The target was a carboxymuconolactone decarboxylase-like domain-containing protein from Croceibacterium.

Target sequence: MYDFIDRPLVRQDRNVQLFVWSMRQWASAALDGRCVCRLVSCAFRSAELKDAVEPLHQAMHALCHHGHTSMRFGAVQRSAITEHEAILLSALIAAGNGQHRTLDTICTALVTSEAAPVLSASLQALSGAFADAELGFATVNG

Starting nanobody, numbered sequentially along the chain: DVQLQESGGGLVQAGGSLRLSCAASGSISSLKSMGWWRQAPGKEREFVARIRNDGSIKLADSVKGRFTISIDSAENTLALQMNRLKPEDTAVYYCFARNNRIYWGQGTQVTVSS

Folding the sequences together gives this model.
Amino acid sequence: MYDFIDRPLVRQDRNVQLFVWSMRQWASAALDGRCVCRLVSCAFRSAELKDAVEPLHQAMHALCHHGHTSMRFGAVQRSAITEHEAILLSALIAAGNGQHRTLDTICTALVTSEAAPVLSASLQALSGAFADAELGFATVNG
Amino acid sequence: DVQLQESGGGLVQAGGSLRLSCAASGSISSLKSMGWWRQAPGKEREFVARIRNDGSIKLADSVKGRFTISIDSAENTLALQMNRLKPEDTAVYYCFARNNRIYWGQGTQVTVSS
Repeated sequence: MYDFIDRPLVRQDRNVQLFVWSMRQWASAALDGRCVCRLVSCAFRSAELKDAVEPLHQAMHALCHHGHTSMRFGAVQRSAITEHEAILLSALIAAGNGQHRTLDTICTALVTSEAAPVLSASLQALSGAFADAELGFATVNG
Repeated sequence: DVQLQESGGGLVQAGGSLRLSCAASGSISSLKSMGWWRQAPGKEREFVARIRNDGSIKLADSVKGRFTISIDSAENTLALQMNRLKPEDTAVYYCFARNNRIYWGQGTQVTVSS
């Protein structure tokens, strides 16, 4: 179920807000040819998420370079969560719930077969780092 | 894959204590962290405590000073000592562990009566 599509980002829990923000920052910097690591790295360190920095880079690289379709991330200031952002949140929730088969299926739908294992490993590492920082993606129903 | 099995849950009066245990199928030394989350009826699953392989501990603010997390390497178990229990601590307590993946136990019920 897509509980995130078109929902206001500011209404979401901190883990969702931080992850969506980080994706948007990464995408914005990459489009502008800027170093993508500086702002996100500072924010992640402040949230005890330093172990999430490299997995985020790997996940975004796979999505941007090996995606089946062009990913549509919101502009940094966009209030609503986009469809592609919602799919990635669903992948993080699957990883956080230990639903590894579901996660692999989502990754295969998003990127090429050669990139899917890298995306899956990166999203698992992201979800694990968030869990260690008290920001885990496990759900009531998961 | 790592399998986790919780034990030690039960019914206790407010102010009492319980000790939860979580047995892991593989060596705990191969895991990056282990911990506890809990879920009260009608609420989201919430963080309680975790301990990393380097020994660092994080506790939720709501349980600091009352709960203690530890690893018994000889028994290959994770423990949660819960003191001065409150009715608000009533929940299903889930053990978790991670390396590259996250693994969950089945949960054990803790009920604190007033």

All structures and binding changes described here were computed predictions, not measurements.

The first variant, S33D/R101K/I102L, ranked far worse than the starting design. Binder Ser33 had hydrogen-bonded to target Asp132, Arg101 had bonded to target His100 and Gln124, and Ile102 had rested against target Gly96, Ser127 and Gly128. The variant could not be placed reliably, so its contacts were unknown. Repulsion between the new aspartate and target Asp132 was one plausible cause.

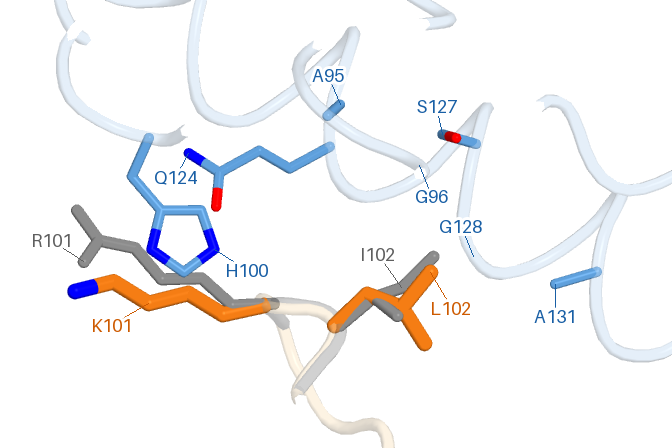
I102L and R101K are overlaid on the earlier pose near target Gly96, His100 and Gln124, with old side chains gray, new ones orange and target residues blue. These views use one predicted model apiece and draw its polar contacts as dashes; the text counts only contacts that most of the models share.

S33A/S56A/R98Y brought a large predicted loss. Binder Arg98, in CDR3, had formed a salt bridge with target Asp132 and a hydrogen bond to the target's Gly128 backbone, while binder Ser56 had no steady contact. No dependable complex emerged, but losing both the Ser33 hydroxyl and the arginine's charge may have left Asp132 short of partners.

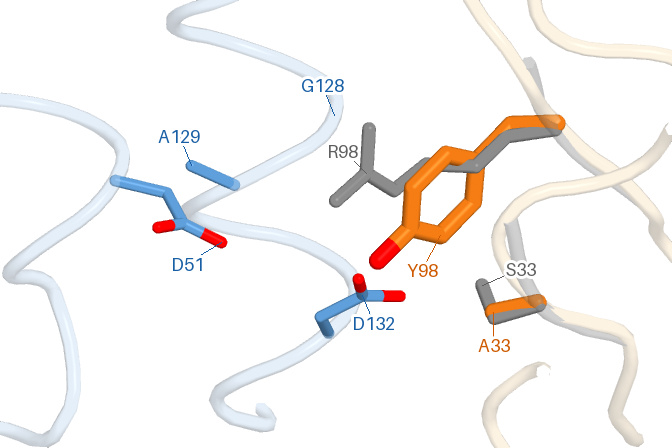
R98Y and S33A are laid onto the earlier pose beside target Asp51, Gly128 and Asp132.

With S33A/S56A/N99L, computed binding went down sharply. Of these binder residues, only Ser33 in CDR1 had made a steady contact, and alanine could not reproduce its bond to target Asp132. That pointed toward the hydroxyl, although the variant's placement was uncertain and the other changes could have altered loop shape.

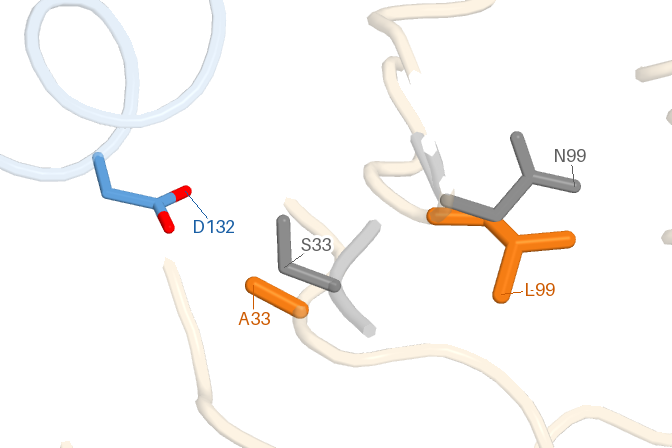
S33A and N99L are shown with target Asp132.

K58R/R98Y/I102V was expected to be a much weaker binder. Binder Lys58, in CDR2, had formed salt bridges with target Glu48 and Glu134. Arginine kept that charge in a different shape, tyrosine gave up the charge facing target Asp132, and valine offered less bulk to the target's glycines. Without a reliable structure, none could be singled out.

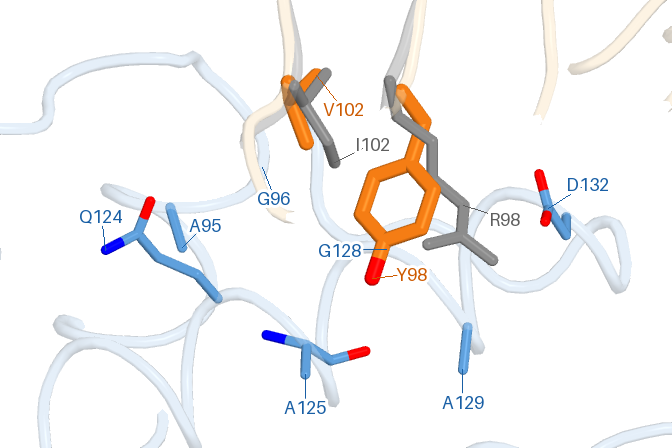
I102V and R98Y are superimposed on the earlier pose near target Gly96, Gly128 and Asp132.

Predicted binding was far weaker for S33E/N100F/I102V. Binder Asn100 had only grazed target Gln124 and Ala125, and no trustworthy pose showed where phenylalanine would go. Glutamate at binder position 33 replaced a hydrogen-bond donor with a negative charge, probably a poor match for target Asp132.

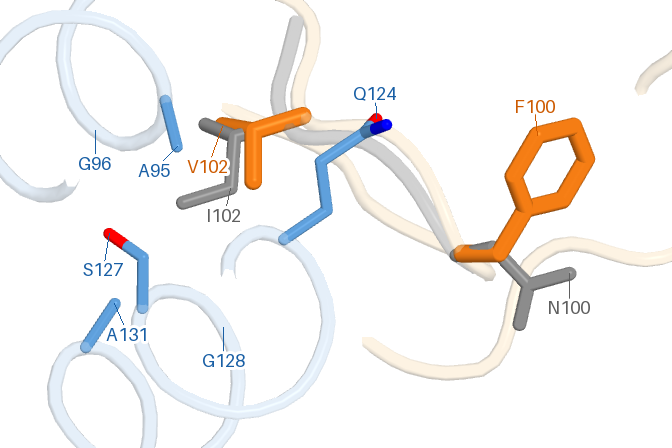
I102V and N100F are drawn on the earlier pose with target Gly96, Gln124 and Gly128.

F96Y/N100E/I102L ranked better and became the working design. Binder Phe96 had scarcely reached target Asp132, whereas Tyr96 hydrogen-bonded to it and lay against target Ala131. Binder Glu100 remained peripheral, brushing target Ala121, Gln124 and Ala125. Binder Leu102 still covered target Gly96 and Gly128 but lost the contact with target Ser127 and the backbone bond to target His100. The added tyrosine hydroxyl was the most plausible source of the gain, though no variant isolated it.

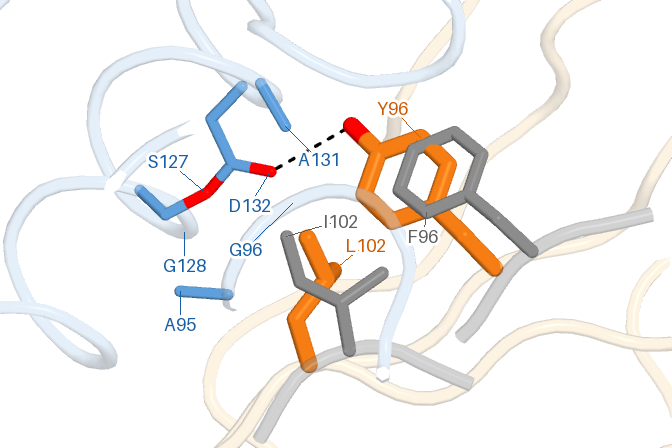
I102L and F96Y appear beside target Gly96, Gly128, Ala131 and Asp132.

R50F/R52K/E100I produced a large predicted loss against the new working design. In CDR2, binder Arg50 had leaned on target Asp132 and hydrogen-bonded to its backbone, a bond that a phenylalanine side chain could not make. Binder Arg52 and Glu100 had made only glancing contacts, so position 50 was the likeliest cause, although the new arrangement was unresolved.

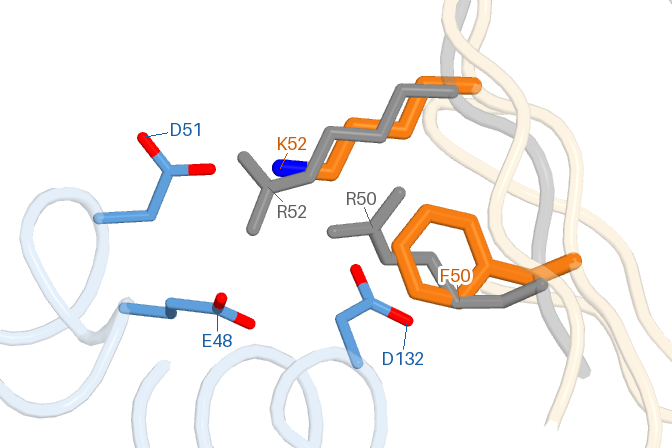
R52K and R50F are shown near target Glu48, Asp51 and Asp132.

R50Q/R98K/L102Y ranked far worse. In the working design, binder Arg98 had formed salt bridges with target Asp51 and Asp132. Lysine retained the charge and glutamine could still donate hydrogen bonds, yet no convincing pose resulted. Their geometry may have been unsuitable, or tyrosine may have been too bulky against target Gly96 and Gly128.

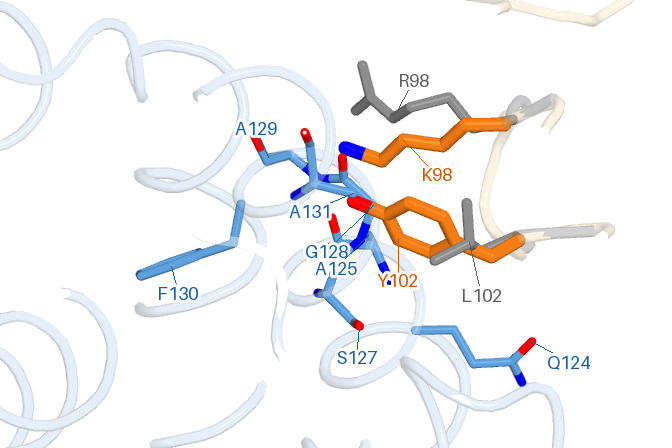
L102Y and R98K are overlaid on the earlier pose near target Gln124, Gly128 and Ala131.

For S33A/Y96F/L102I, computed binding went down steeply. Binder Ser33 and Tyr96 had both hydrogen-bonded to target Asp132, and this variant, which could not be positioned reliably, lacked both hydroxyls. Since Phe96 and Ile102 had been accommodated in the starting design, suspicion again fell on S33A, perhaps compounded by undoing the earlier gain.

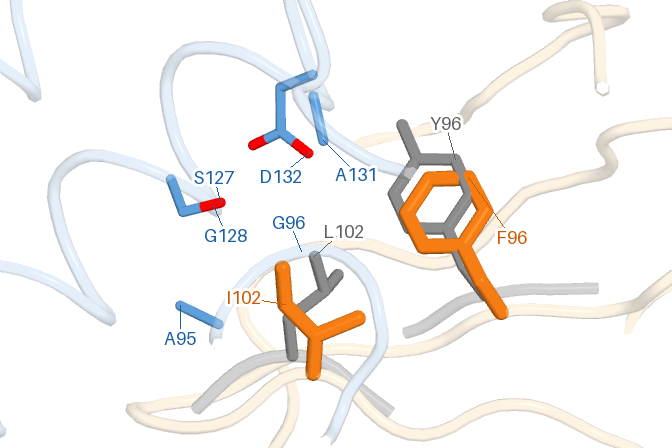
L102I and Y96F appear with target Gly96, Gly128, Ala131 and Asp132.

R50W/R52H/L102P was expected to bind much more weakly. Binder Leu102 had covered target Gly96 and Gly128, and proline would both shorten that reach and constrain the CDR3 backbone. Tryptophan also put a large ring where binder Arg50 had met the target's Asp132 backbone. Either could have contributed, but the modelled complex was too uncertain to tell.

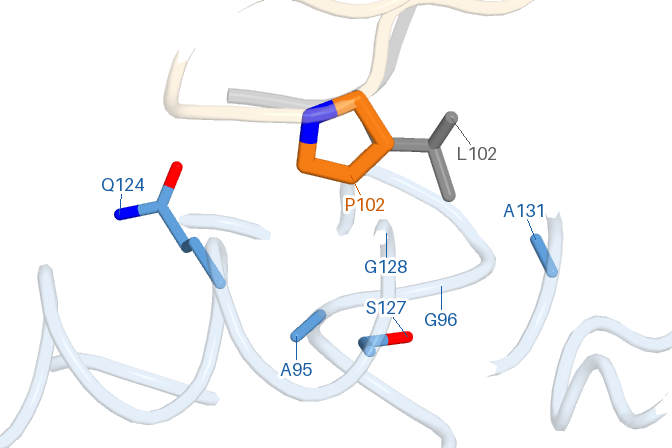
L102P is shown beside target Gly96, Ser127 and Gly128.

A large predicted loss followed S33G/R52H/L102I. Glycine removed the binder's Ser33 bond to target Asp132, histidine replaced an arginine loosely facing target Glu48, Asp51 and Asp132, and isoleucine restored a starting residue. The new contacts were undetermined, but the result fitted a need for the serine hydroxyl.

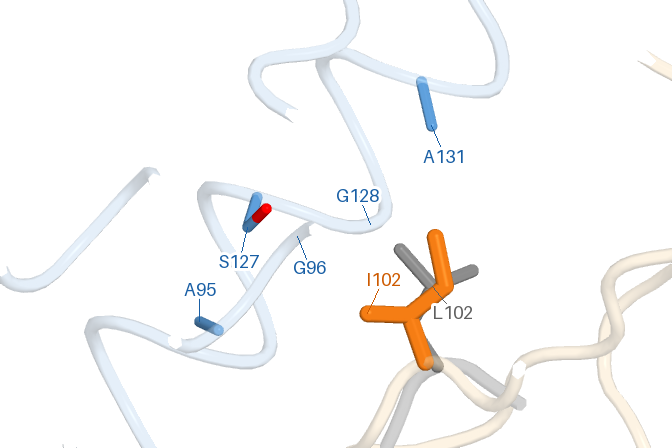
L102I is drawn with target Gly96, Ser127, Gly128 and Ala131.

With K58L/R101H/L102Y, predicted binding was much weaker. Leucine could not keep binder Lys58's salt bridges to target Glu48 and Glu134, making it a reasonable suspect. However, the variant also changed the residues resting on target Gln124, Gly96 and Gly128, and it yielded no credible pose.

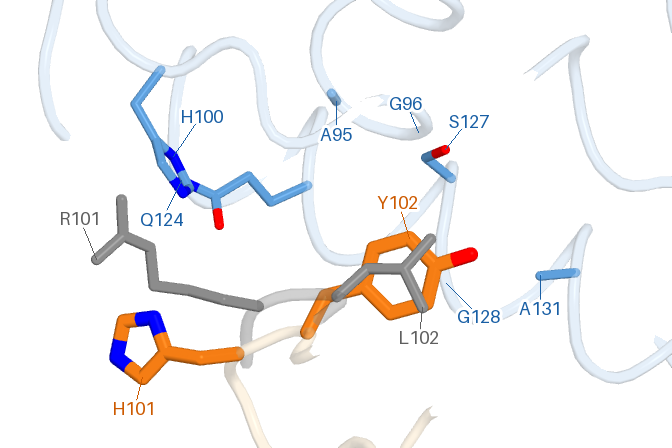
L102Y and R101H appear near target Gly96, His100 and Gln124.

S33I/R98K/R101Q ranked far below the working design. It altered two binder partners of target Asp132 and shortened the side chain lying against target Gln124. Its placement was unclear, but isoleucine at position 33 offered no hydroxyl and probably suited the target's carboxylate poorly.

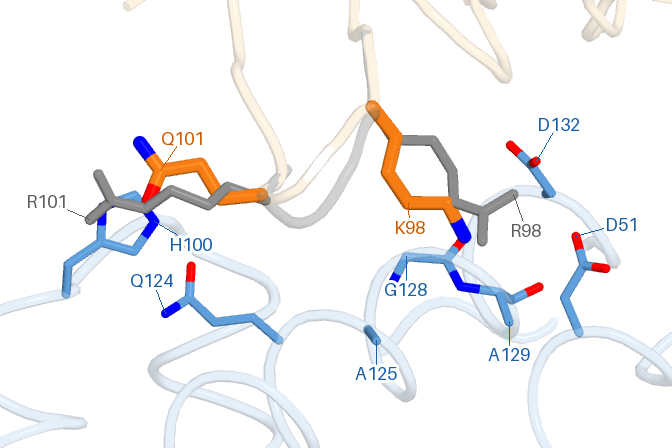
R98K and R101Q are laid onto the earlier pose near target Asp51, Gln124 and Asp132.

R50N/L59I/R98N brought a large predicted gain and became the working design. Binder Asn50 kept the hydrogen bond to the target's Asp132 backbone. Binder Asn98 gave up the salt bridges and the bond to the target's Gly128 backbone, but still lay against Gly128 and hydrogen-bonded to Asp132. Binder position 59 had no steady contact before or after. Elsewhere, binder Leu102 gained a backbone bond to target His100 and contact with target Ala131. Compact amides may have let the surfaces fit more closely than long arginines had, although the separate contributions remained unknown.

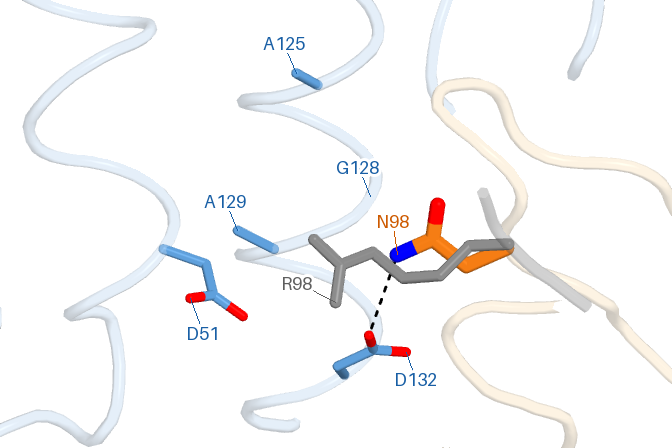
R98N is shown with target Asp51, Gly128 and Asp132.

N50D/R52L/Y103R sent computed binding far down. Aspartate lacked the donor group with which binder Asn50 had bonded to the target's Asp132 backbone, and it brought negative charge toward an acidic patch just as R52L removed a positive one. Binder Tyr103, which had rested on target His100, was also replaced. No reliable structure was available to check these explanations.

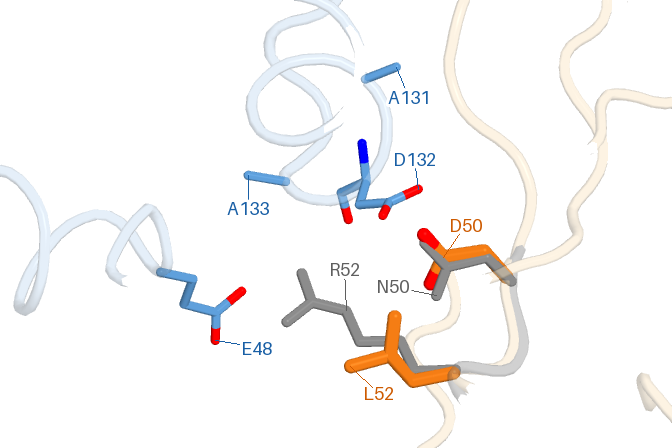
R52L and N50D are superimposed on the earlier pose near target Glu48, Asp132 and Ala133.

The best design combined F96Y/N100E/I102L with R50N/L59I/R98N. It ranked far better than the start, and its interface was predicted with confidence.

Final sequence: DVQLQESGGGLVQAGGSLRLSCAASGSISSLKSMGWWRQAPGKEREFVANIRNDGSIKIADSVKGRFTISIDSAENTLALQMNRLKPEDTAVYYCYANNERLYWGQGTQVTVSS

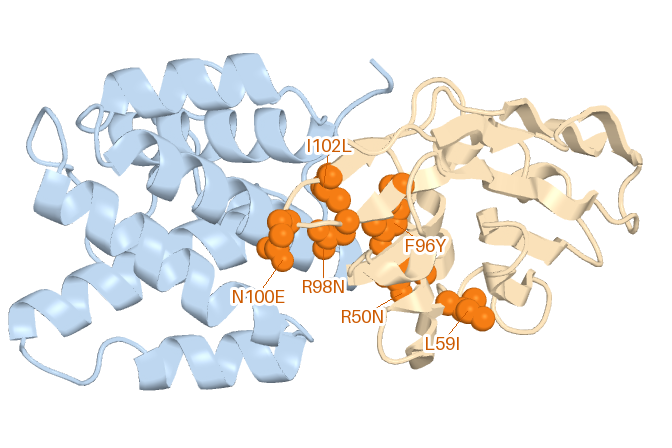
The whole final complex is shown with the target pale blue, the binder pale orange and side chains that differ from the start as orange spheres.

Overall, the predictions favored surrounding target Asp132 with neutral hydrogen-bond donors: binder Ser33, Tyr96 and Asn98, with Asn50 reaching its backbone. Positive charge had a place at binder Lys58, paired with target Glu48 and Glu134. A medium-sized aliphatic side chain, binder Leu102, suited the patch of small target residues Gly96, Ser127, Gly128 and Ala131. Beside it, the binder's long Arg101 engaged target His100 and Gln124, and its aromatic Tyr103 lay on His100.

The binder's framework also carried part of the modelled interface, though it was never varied. Aromatic Trp37, Phe47 and Trp104 covered target residues between Ala131 and Ala138, and Gln39 bonded to the target's Thr139 backbone.

The predictions disfavored every variant that replaced binder Ser33, Arg52, Lys58 or Arg101. They also disfavored those with acidic residues at 33 or 50, aromatic rings at 50 or 98, lysine at 98, or tyrosine, proline or valine at 102. Because changes always came in groups, these cautions applied to combinations, with the most consistent evidence favoring keeping Ser33.